Target, DNA-directed RNA polymerase subunit RPC12/RpoP from Clostridium (possibly one domain of it): MAYLIEDCSNCGKKVSMSIAQTFWKGKVDTHASYFCKECGNLTEINWINEEPEDRILEVLREQDGLWNLQIRSQDKDRILIMKTLKDELNLGMDKIKEIIKNFDNLKLDGTKDEIEKMAYAFYKAGITAYIERIQ

Starting minibinder: MIEEIIEKVKEKVKEEMKGKDEHEIPIFVSKMLFRVIYELDDEDRKEARKNRKKIWREAVKKAIEELNN

Computed backbone of the complex, before any changes:
């Protein structure tokens, strides 16, 4: 779980916004919410199977943990890996090209839930991926 | 259906909230509601998503009430 200090949308006082992700059956949702003690404002923001803003992901990686995924791949798996990165994980082709430059030691990082989604996508494609917590 | 979802989420959050601050209840409700909604049939899931804000607010209120009792 991670936290950001925000201004209450109703009264402007500082609040601690809680941020969490949930991975379930191949999907990741991101949730943010706060309860303002000053005015009683109760707010939720959701990214349902959708990538949140970069600042949300950065706070999650810093406070909730950074994970990586590694694939030890062979040339025969190259196209399948590229297809999975593009179709299931929605990565841009420039990023995919950069990732596959070091194809024999492919490495990705993210939040736990992002990495679990990646591992699930590769598993469905028949590709074994290894995950571990870095921080 | 909506009332059943509210009660189910409240009970799941109650299990998770022992010894935790009531400020964390809203985010735990969000997490449990996500899982409950994905387990519904397509028609019920669509209705639950349409009413998500109401369901979330009611489940949060009920969970806070139980924590204070």
């Amino acid at each position: 779980m991670a936290y950001l200090i925000e201004d209450c949308s109703n009264c402007g006082k500082k609040v601690s916004m809680s941020i969490a992700q949930t991975f379930w059956k191949g999907k990741v949702d991101t949730h943010a919410s706060y309860f303002c003690k000053e005015c009683g404002n109760l707010t939720e923001i959701n990214w349902i199977n959708e990538e949140p803003e970069d600042r949300i992901l950065e706070v999650l990686r810093e406070q909730d943990g950074l994970w990586n995924l590694q694939i030890r791949s062979q040339d025969k798996d190259r196209i399948l890996i590229m297809k999975t990165l593009k179709d299931e994980l929605n990565l841009g082709m420039d990023k995919i090209k950069e990732i596959i430059k070091n194809f024999d030691n492919l490495k990705l990082d993210g939040t736990k839930d992002e990495i679990e989604k990646m591992a699930y996508a590769f598993y469905k494609a028949g590709i074994t991926a290894y995950i571990e917590r870095i921080q | 259906m909506i009332e059943e979802i509210i009660e189910k989420v409240k009970e799941k959050v109650k299990e998770e909230m022992k010894g935790k601050d009531e400020h964390e209840i809203p985010i735990f409700v969000s997490k449990m509601l996500f899982r409950v909604i994905y387990e519904l049939d397509d028609e019920d899931r669509k209705e639950a998503r349409k009413n998500r804000k109401k369901i979330w607010r009611e489940a949060v209120k009920k969970a806070i009430e139980e924590l204070n009792n």

The site lies mostly on the target's strands, including His31, Trp24, Leu42 and Glu44, and faces the binder's second and third helices. All replacements are in the binder, and each variant is compared with the working design, the best so far. Structures and binding effects here are model predictions, and experiments might disagree.

## Variant 1

Problem: Binder Ile27 nestles among target Met1, Ser18, Ile19, Ala20, His31 and Ala32, while Arg52 forms a salt bridge with target Glu44. What follows from Ile27 to Glu with Arg52 to Val?

Solution: The variant ranks far worse, with no reliable docking arrangement. Burying a charge and removing a salt bridge could each be costly.

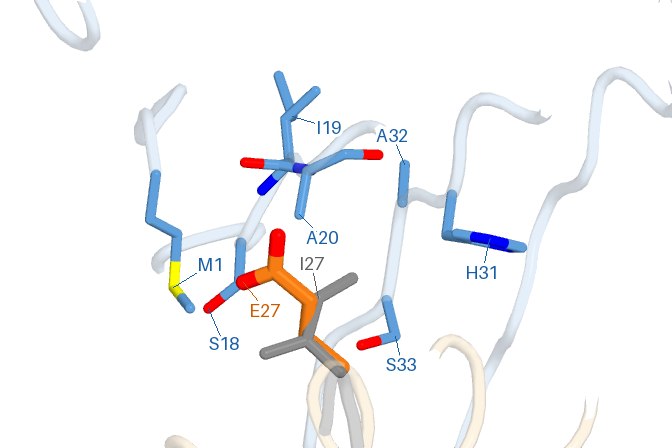
Ile27 to Glu, overlaid on the earlier pose near target Met1, Ala20 and His31, with the old side chain gray, the new orange and target residues blue. Dashes in these pictures mark polar contacts in a single prediction; the text counts only contacts that most of the models share.

## Variant 2

Problem: Pro26, in the second helix, rests on target Leu42. How does Pro26 to Val fare?

Solution: The ranking holds steady. Valine only grazes target Ser33 and Leu42, suggesting that proline's packing is dispensable.

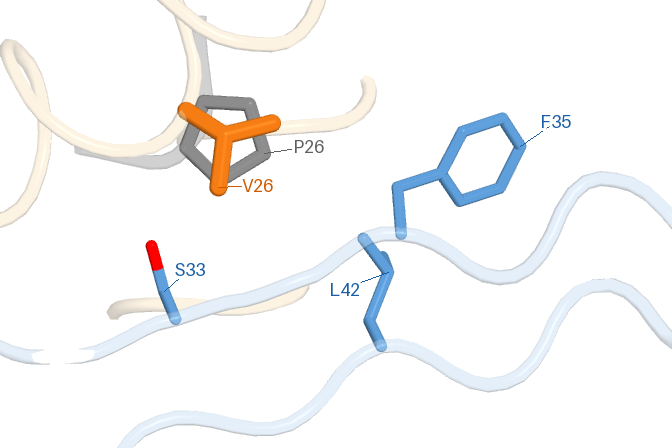
Pro26 to Val near target Ser33 and Leu42.

## Variant 3

Problem: Tyr38 lies against target Trp24 and Lys27; Glu39 brushes target Trp24 and Lys25. What about Tyr38 to Asn with Glu39 to Gly?

Solution: The prediction is about level. Asparagine still meets target Trp24, perhaps enough in this setting, while glycine makes no lasting contact.

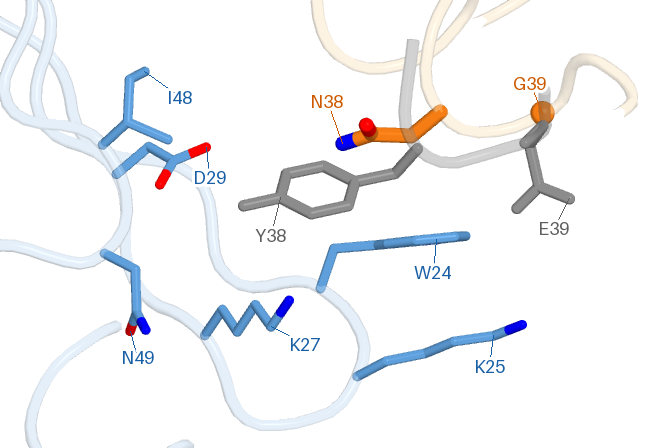
Tyr38 to Asn and Glu39 to Gly near target Trp24 and Lys27.

## Variant 4

Problem: Trp56, in the third helix, covers target Ser33, Leu42, Thr43 and Glu44. What does Trp56 to Gln do?

Solution: It comes out behind in the prediction, with its placement uncertain. Glutamine probably cannot replace the broad indole ring.

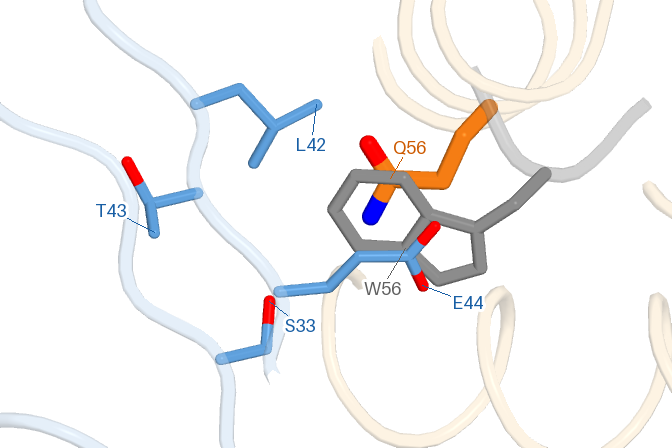
Trp56 to Gln near target Leu42 and Glu44.

## Variant 5

Problem: Pro26 touches target Leu42. What is the effect of Pro26 to Gln?

Solution: The variant ranks about the same. Glutamine keeps that contact and hydrogen-bonds to target Ser33, but binder Ile27 loses some packing, possibly offsetting the gain.

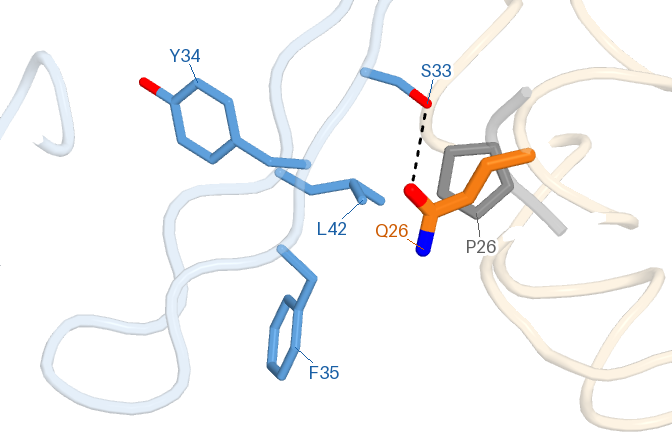
Pro26 to Gln near target Ser33 and Leu42.

## Variant 6

Problem: Arg35, in the second helix, leans on target Thr22 and Trp24. How does Arg35 to Leu compare?

Solution: It is predicted to strengthen binding and joins the working design. Leucine touches the same residues, so its nonpolar side chain probably suits the tryptophan ring better than a charged one.

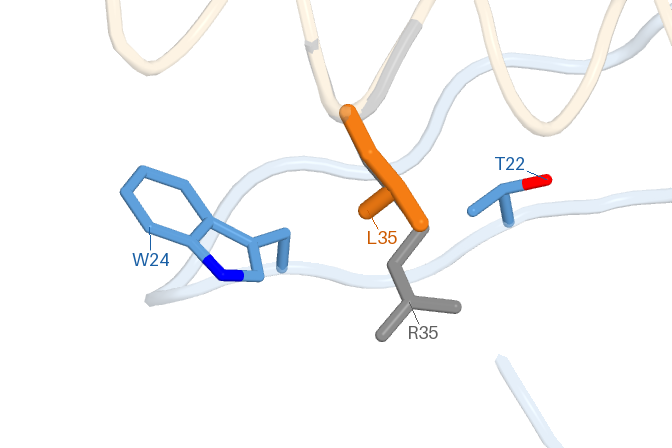
Arg35 to Leu near target Thr22 and Trp24.

## Variant 7

Problem: Binder Glu24 now only skims target Tyr3. What comes of Glu24 to Asp?

Solution: The ranking is essentially unchanged. The shorter acid packs against and hydrogen-bonds to target Tyr3, but binder Lys31 loses hydrogen bonds to target Gln21 and Thr22, a possible trade-off.

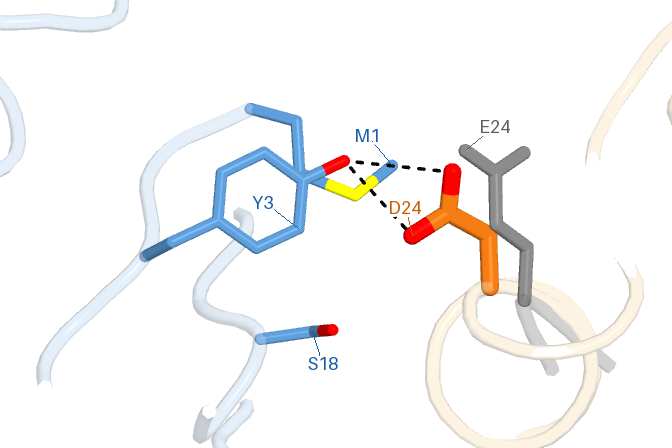
Glu24 to Asp near target Tyr3 and Ser18.

## Variant 8

Problem: Pro26 sits against target Leu42. What happens with Pro26 to Asn?

Solution: The variant falls far behind in the prediction and finds no dependable pose. Asparagine is a poor helix former, but so is valine, which is tolerated; the contacts leave this unexplained.

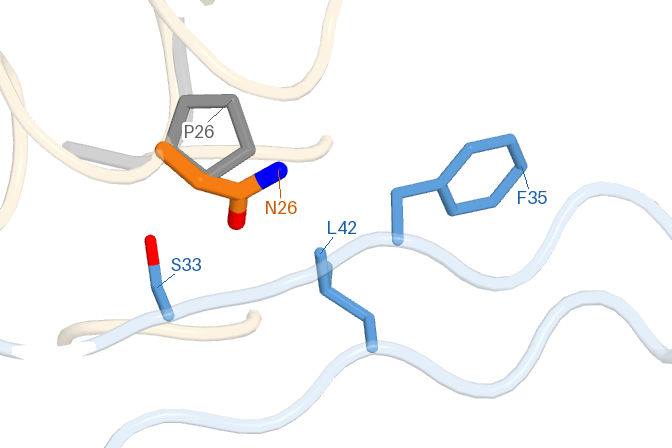
Pro26 to Asn, overlaid on the earlier pose near target Ser33 and Leu42.

## Variant 9

Problem: Glu24 skims target Tyr3, and binder Phe34 contacts target Thr22, Phe23, Trp24, Asp29 and His31. How does Glu24 to Asp with Phe34 to Trp perform?

Solution: The pair comes out ahead in the prediction, and both are kept. Aspartate hydrogen-bonds to target Tyr3 and Ser18; tryptophan settles against target His31 and Ile48. Since aspartate alone is neutral, the larger ring probably contributes, by itself or in combination.

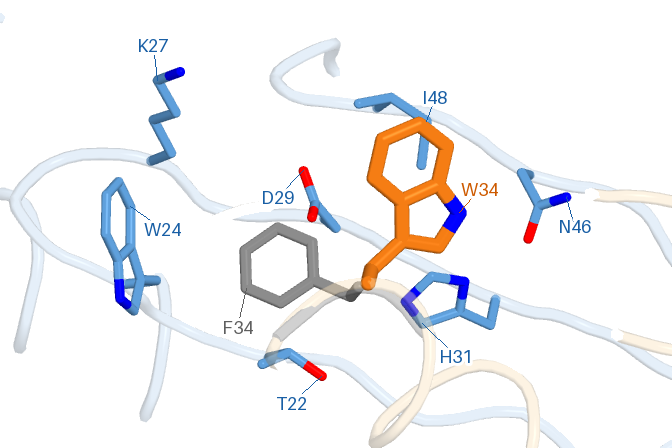
Phe34 to Trp near target His31 and Ile48.

## Variant 10

Problem: Leu35 lies on target Trp24. What does Leu35 to Arg do in this background?

Solution: It ranks worse. Arginine still reaches target Trp24, so the difference again seems to lie in leucine's nonpolar character.

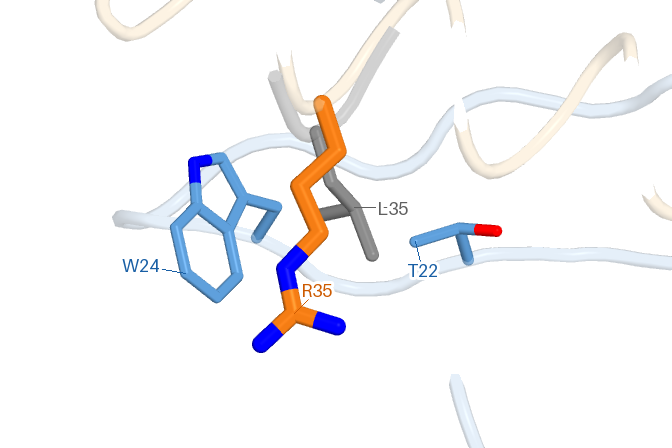
Leu35 to Arg near target Thr22 and Trp24.

## Variant 11

Problem: Tyr38 now packs against target Trp24, Lys27 and Asp29, hydrogen-bonding to the last. How does Tyr38 to Asn fare alone?

Solution: It is predicted to weaken binding. Asparagine retains only target Trp24. Tyrosine may matter more than in variant 3 now that it engages Asp29, though that variant also changed binder Glu39.

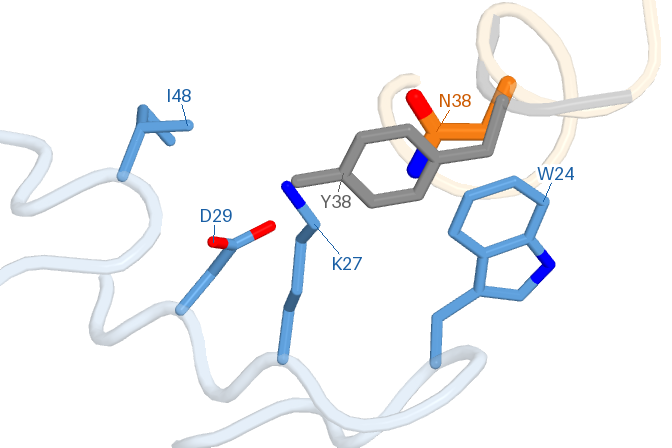
Tyr38 to Asn near target Trp24, Lys27 and Asp29.

## Variant 12

Problem: Tyr38 spans target Trp24, Lys27 and Asp29. What about Tyr38 to Ile?

Solution: The variant ranks far worse. Isoleucine touches only target Trp24, which binder Leu35 no longer contacts. Hydrophobicity apparently cannot substitute for tyrosine's reach and hydroxyl.

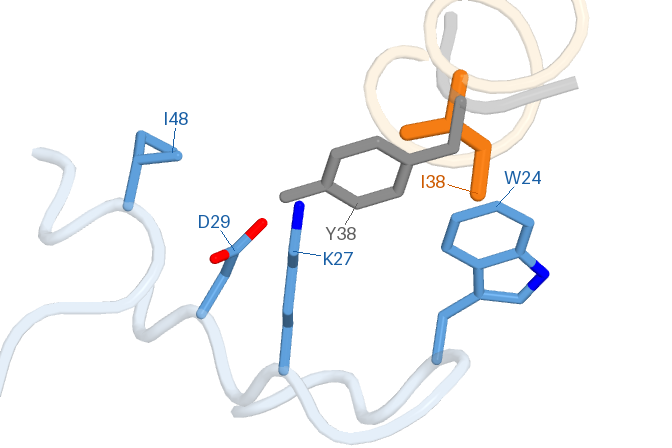
Tyr38 to Ile near target Trp24, Lys27 and Asp29.

## Variant 13

Problem: Ile27 fills the patch around target Met1, Ser18, Ile19, Ala20, His31 and Ala32. What results from Ile27 to Val?

Solution: Valine comes out ahead in the prediction and enters the working design. It gives up target Ala20 and Ala32 but keeps the others and a backbone hydrogen bond to target Ser33. Binder Lys31 gains contact with target His31, so the smaller residue may let the helix seat better.

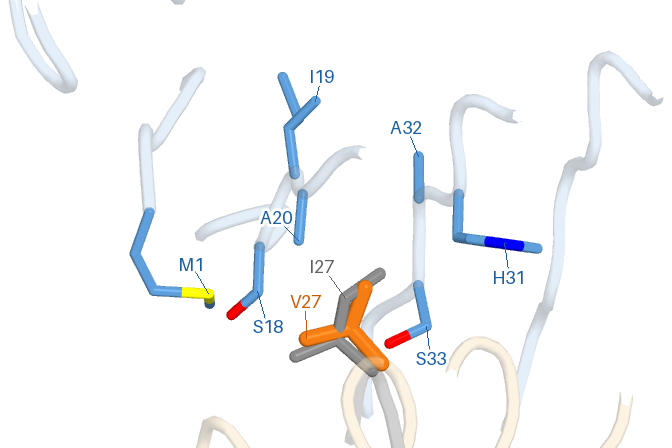
Ile27 to Val near target Met1, Ile19 and His31.

## Variant 14

Problem: Trp56 rests on target Leu42 and Glu44. How does Trp56 to Met compare?

Solution: It is predicted to weaken binding sharply. Methionine touches both, yet hydrogen bonds from binder Val27 to target Ser33 and binder Arg57 to target Leu42 disappear. The ring may hold both helices in position.

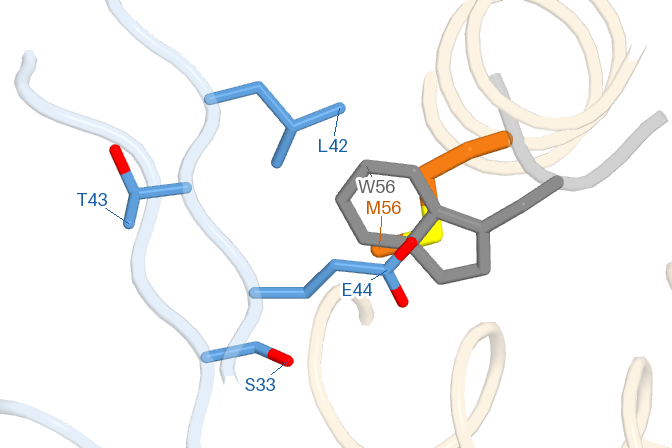
Trp56 to Met near target Leu42 and Glu44.

## Variant 15

Problem: Val27 contacts target Met1, Ser18, Ile19 and His31. What does Val27 to Ala do?

Solution: The ranking is far worse. Alanine keeps the backbone bond to target Ser33 but packs only against Ser18, probably leaving the patch underfilled.

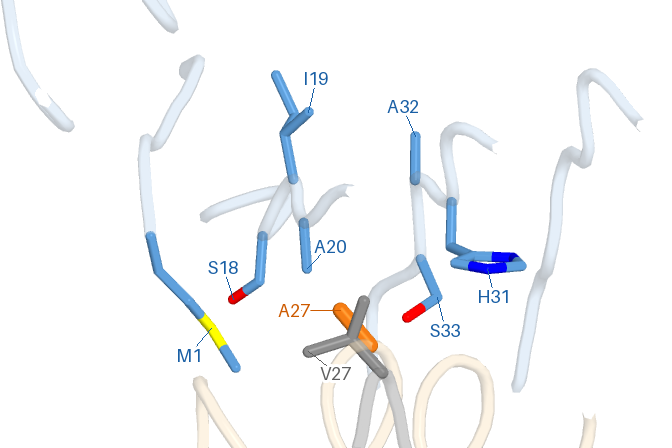
Val27 to Ala near target Met1, Ser18 and His31.

## Variant 16

Problem: Tyr38 meets target Trp24, Lys27 and Asp29. What follows from Tyr38 to Gln?

Solution: The variant lands far behind in the prediction. Glutamine can form hydrogen bonds but reaches only target Trp24, suggesting that the ring is needed to position a polar group at Asp29.

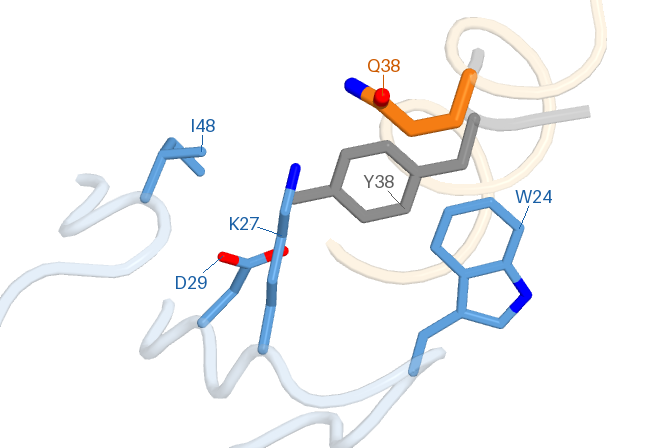
Tyr38 to Gln near target Trp24, Lys27 and Asp29.

## Variant 17

Problem: Phe28 touches target Met1, and Glu39 hydrogen-bonds to target Trp24. How does Phe28 to Glu with Glu39 to Asp fare?

Solution: Predicted binding stays much the same. Glutamate still meets target Met1, while aspartate merely grazes Trp24. Neither the ring nor that hydrogen bond appears essential.

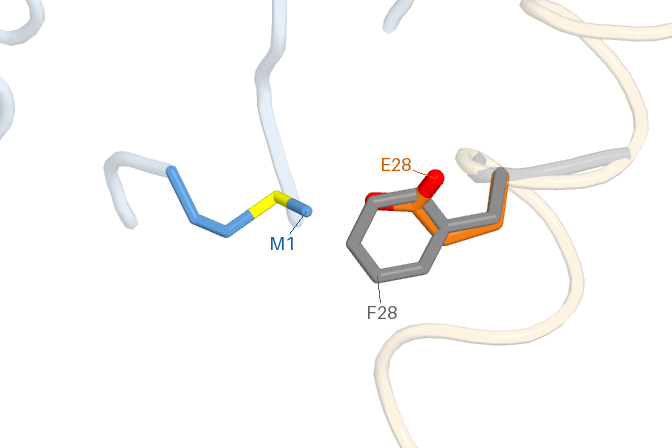
Phe28 to Glu near target Met1.

## Variant 18

Problem: Trp56 lies over target Leu42 and Glu44. What is the effect of Trp56 to Lys?

Solution: It ranks worse. Lysine touches target Leu42, forms a salt bridge with Glu44 and hydrogen-bonds to Ser33, but binder Val27 and Arg57 lose their hydrogen bonds, as with methionine. Charge pairing apparently cannot make up for the ring.

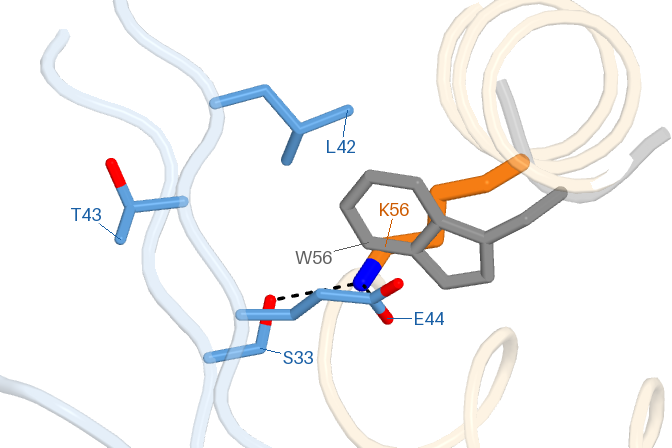
Trp56 to Lys near target Ser33, Leu42 and Glu44.

## The resulting design

Variant 13 is the best overall, carrying Glu24 to Asp, Ile27 to Val, Phe34 to Trp and Arg35 to Leu. It ranks far better than the start, with a confidently predicted interface.

Final sequence: MIEEIIEKVKEKVKEEMKGKDEHDIPVFVSKMLWLVIYELDDEDRKEARKNRKKIWREAVKKAIEELNN

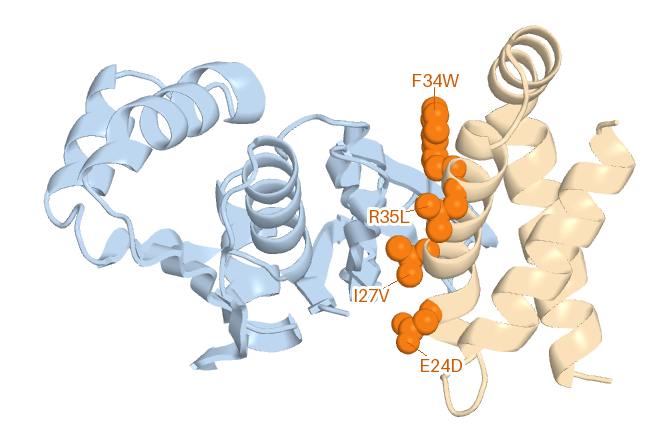
The final complex, with the target pale blue, the binder pale orange and side chains differing from the start as orange spheres.

The predictions favor well-fitted nonpolar and aromatic side chains on the target's strands. Binder position 27 does best with valine against target Met1, Ile19 and His31. Leucine at 35 and tyrosine at 38 cover target Trp24, with tyrosine also bonding to Asp29. Tryptophan at 56 is preferred over target Leu42 and Glu44, and tryptophan at 34, tested only alongside binder Asp24, suits target His31 and Ile48. Binder Arg52 keeps its salt bridge to target Glu44, though its contribution is never isolated.

Binder positions 26, 28 and 39 appear more forgiving. The predictions argue against asparagine at 26, alanine and probably a charge at 27, arginine at 35, and giving up the aromatic rings at 38 and 56.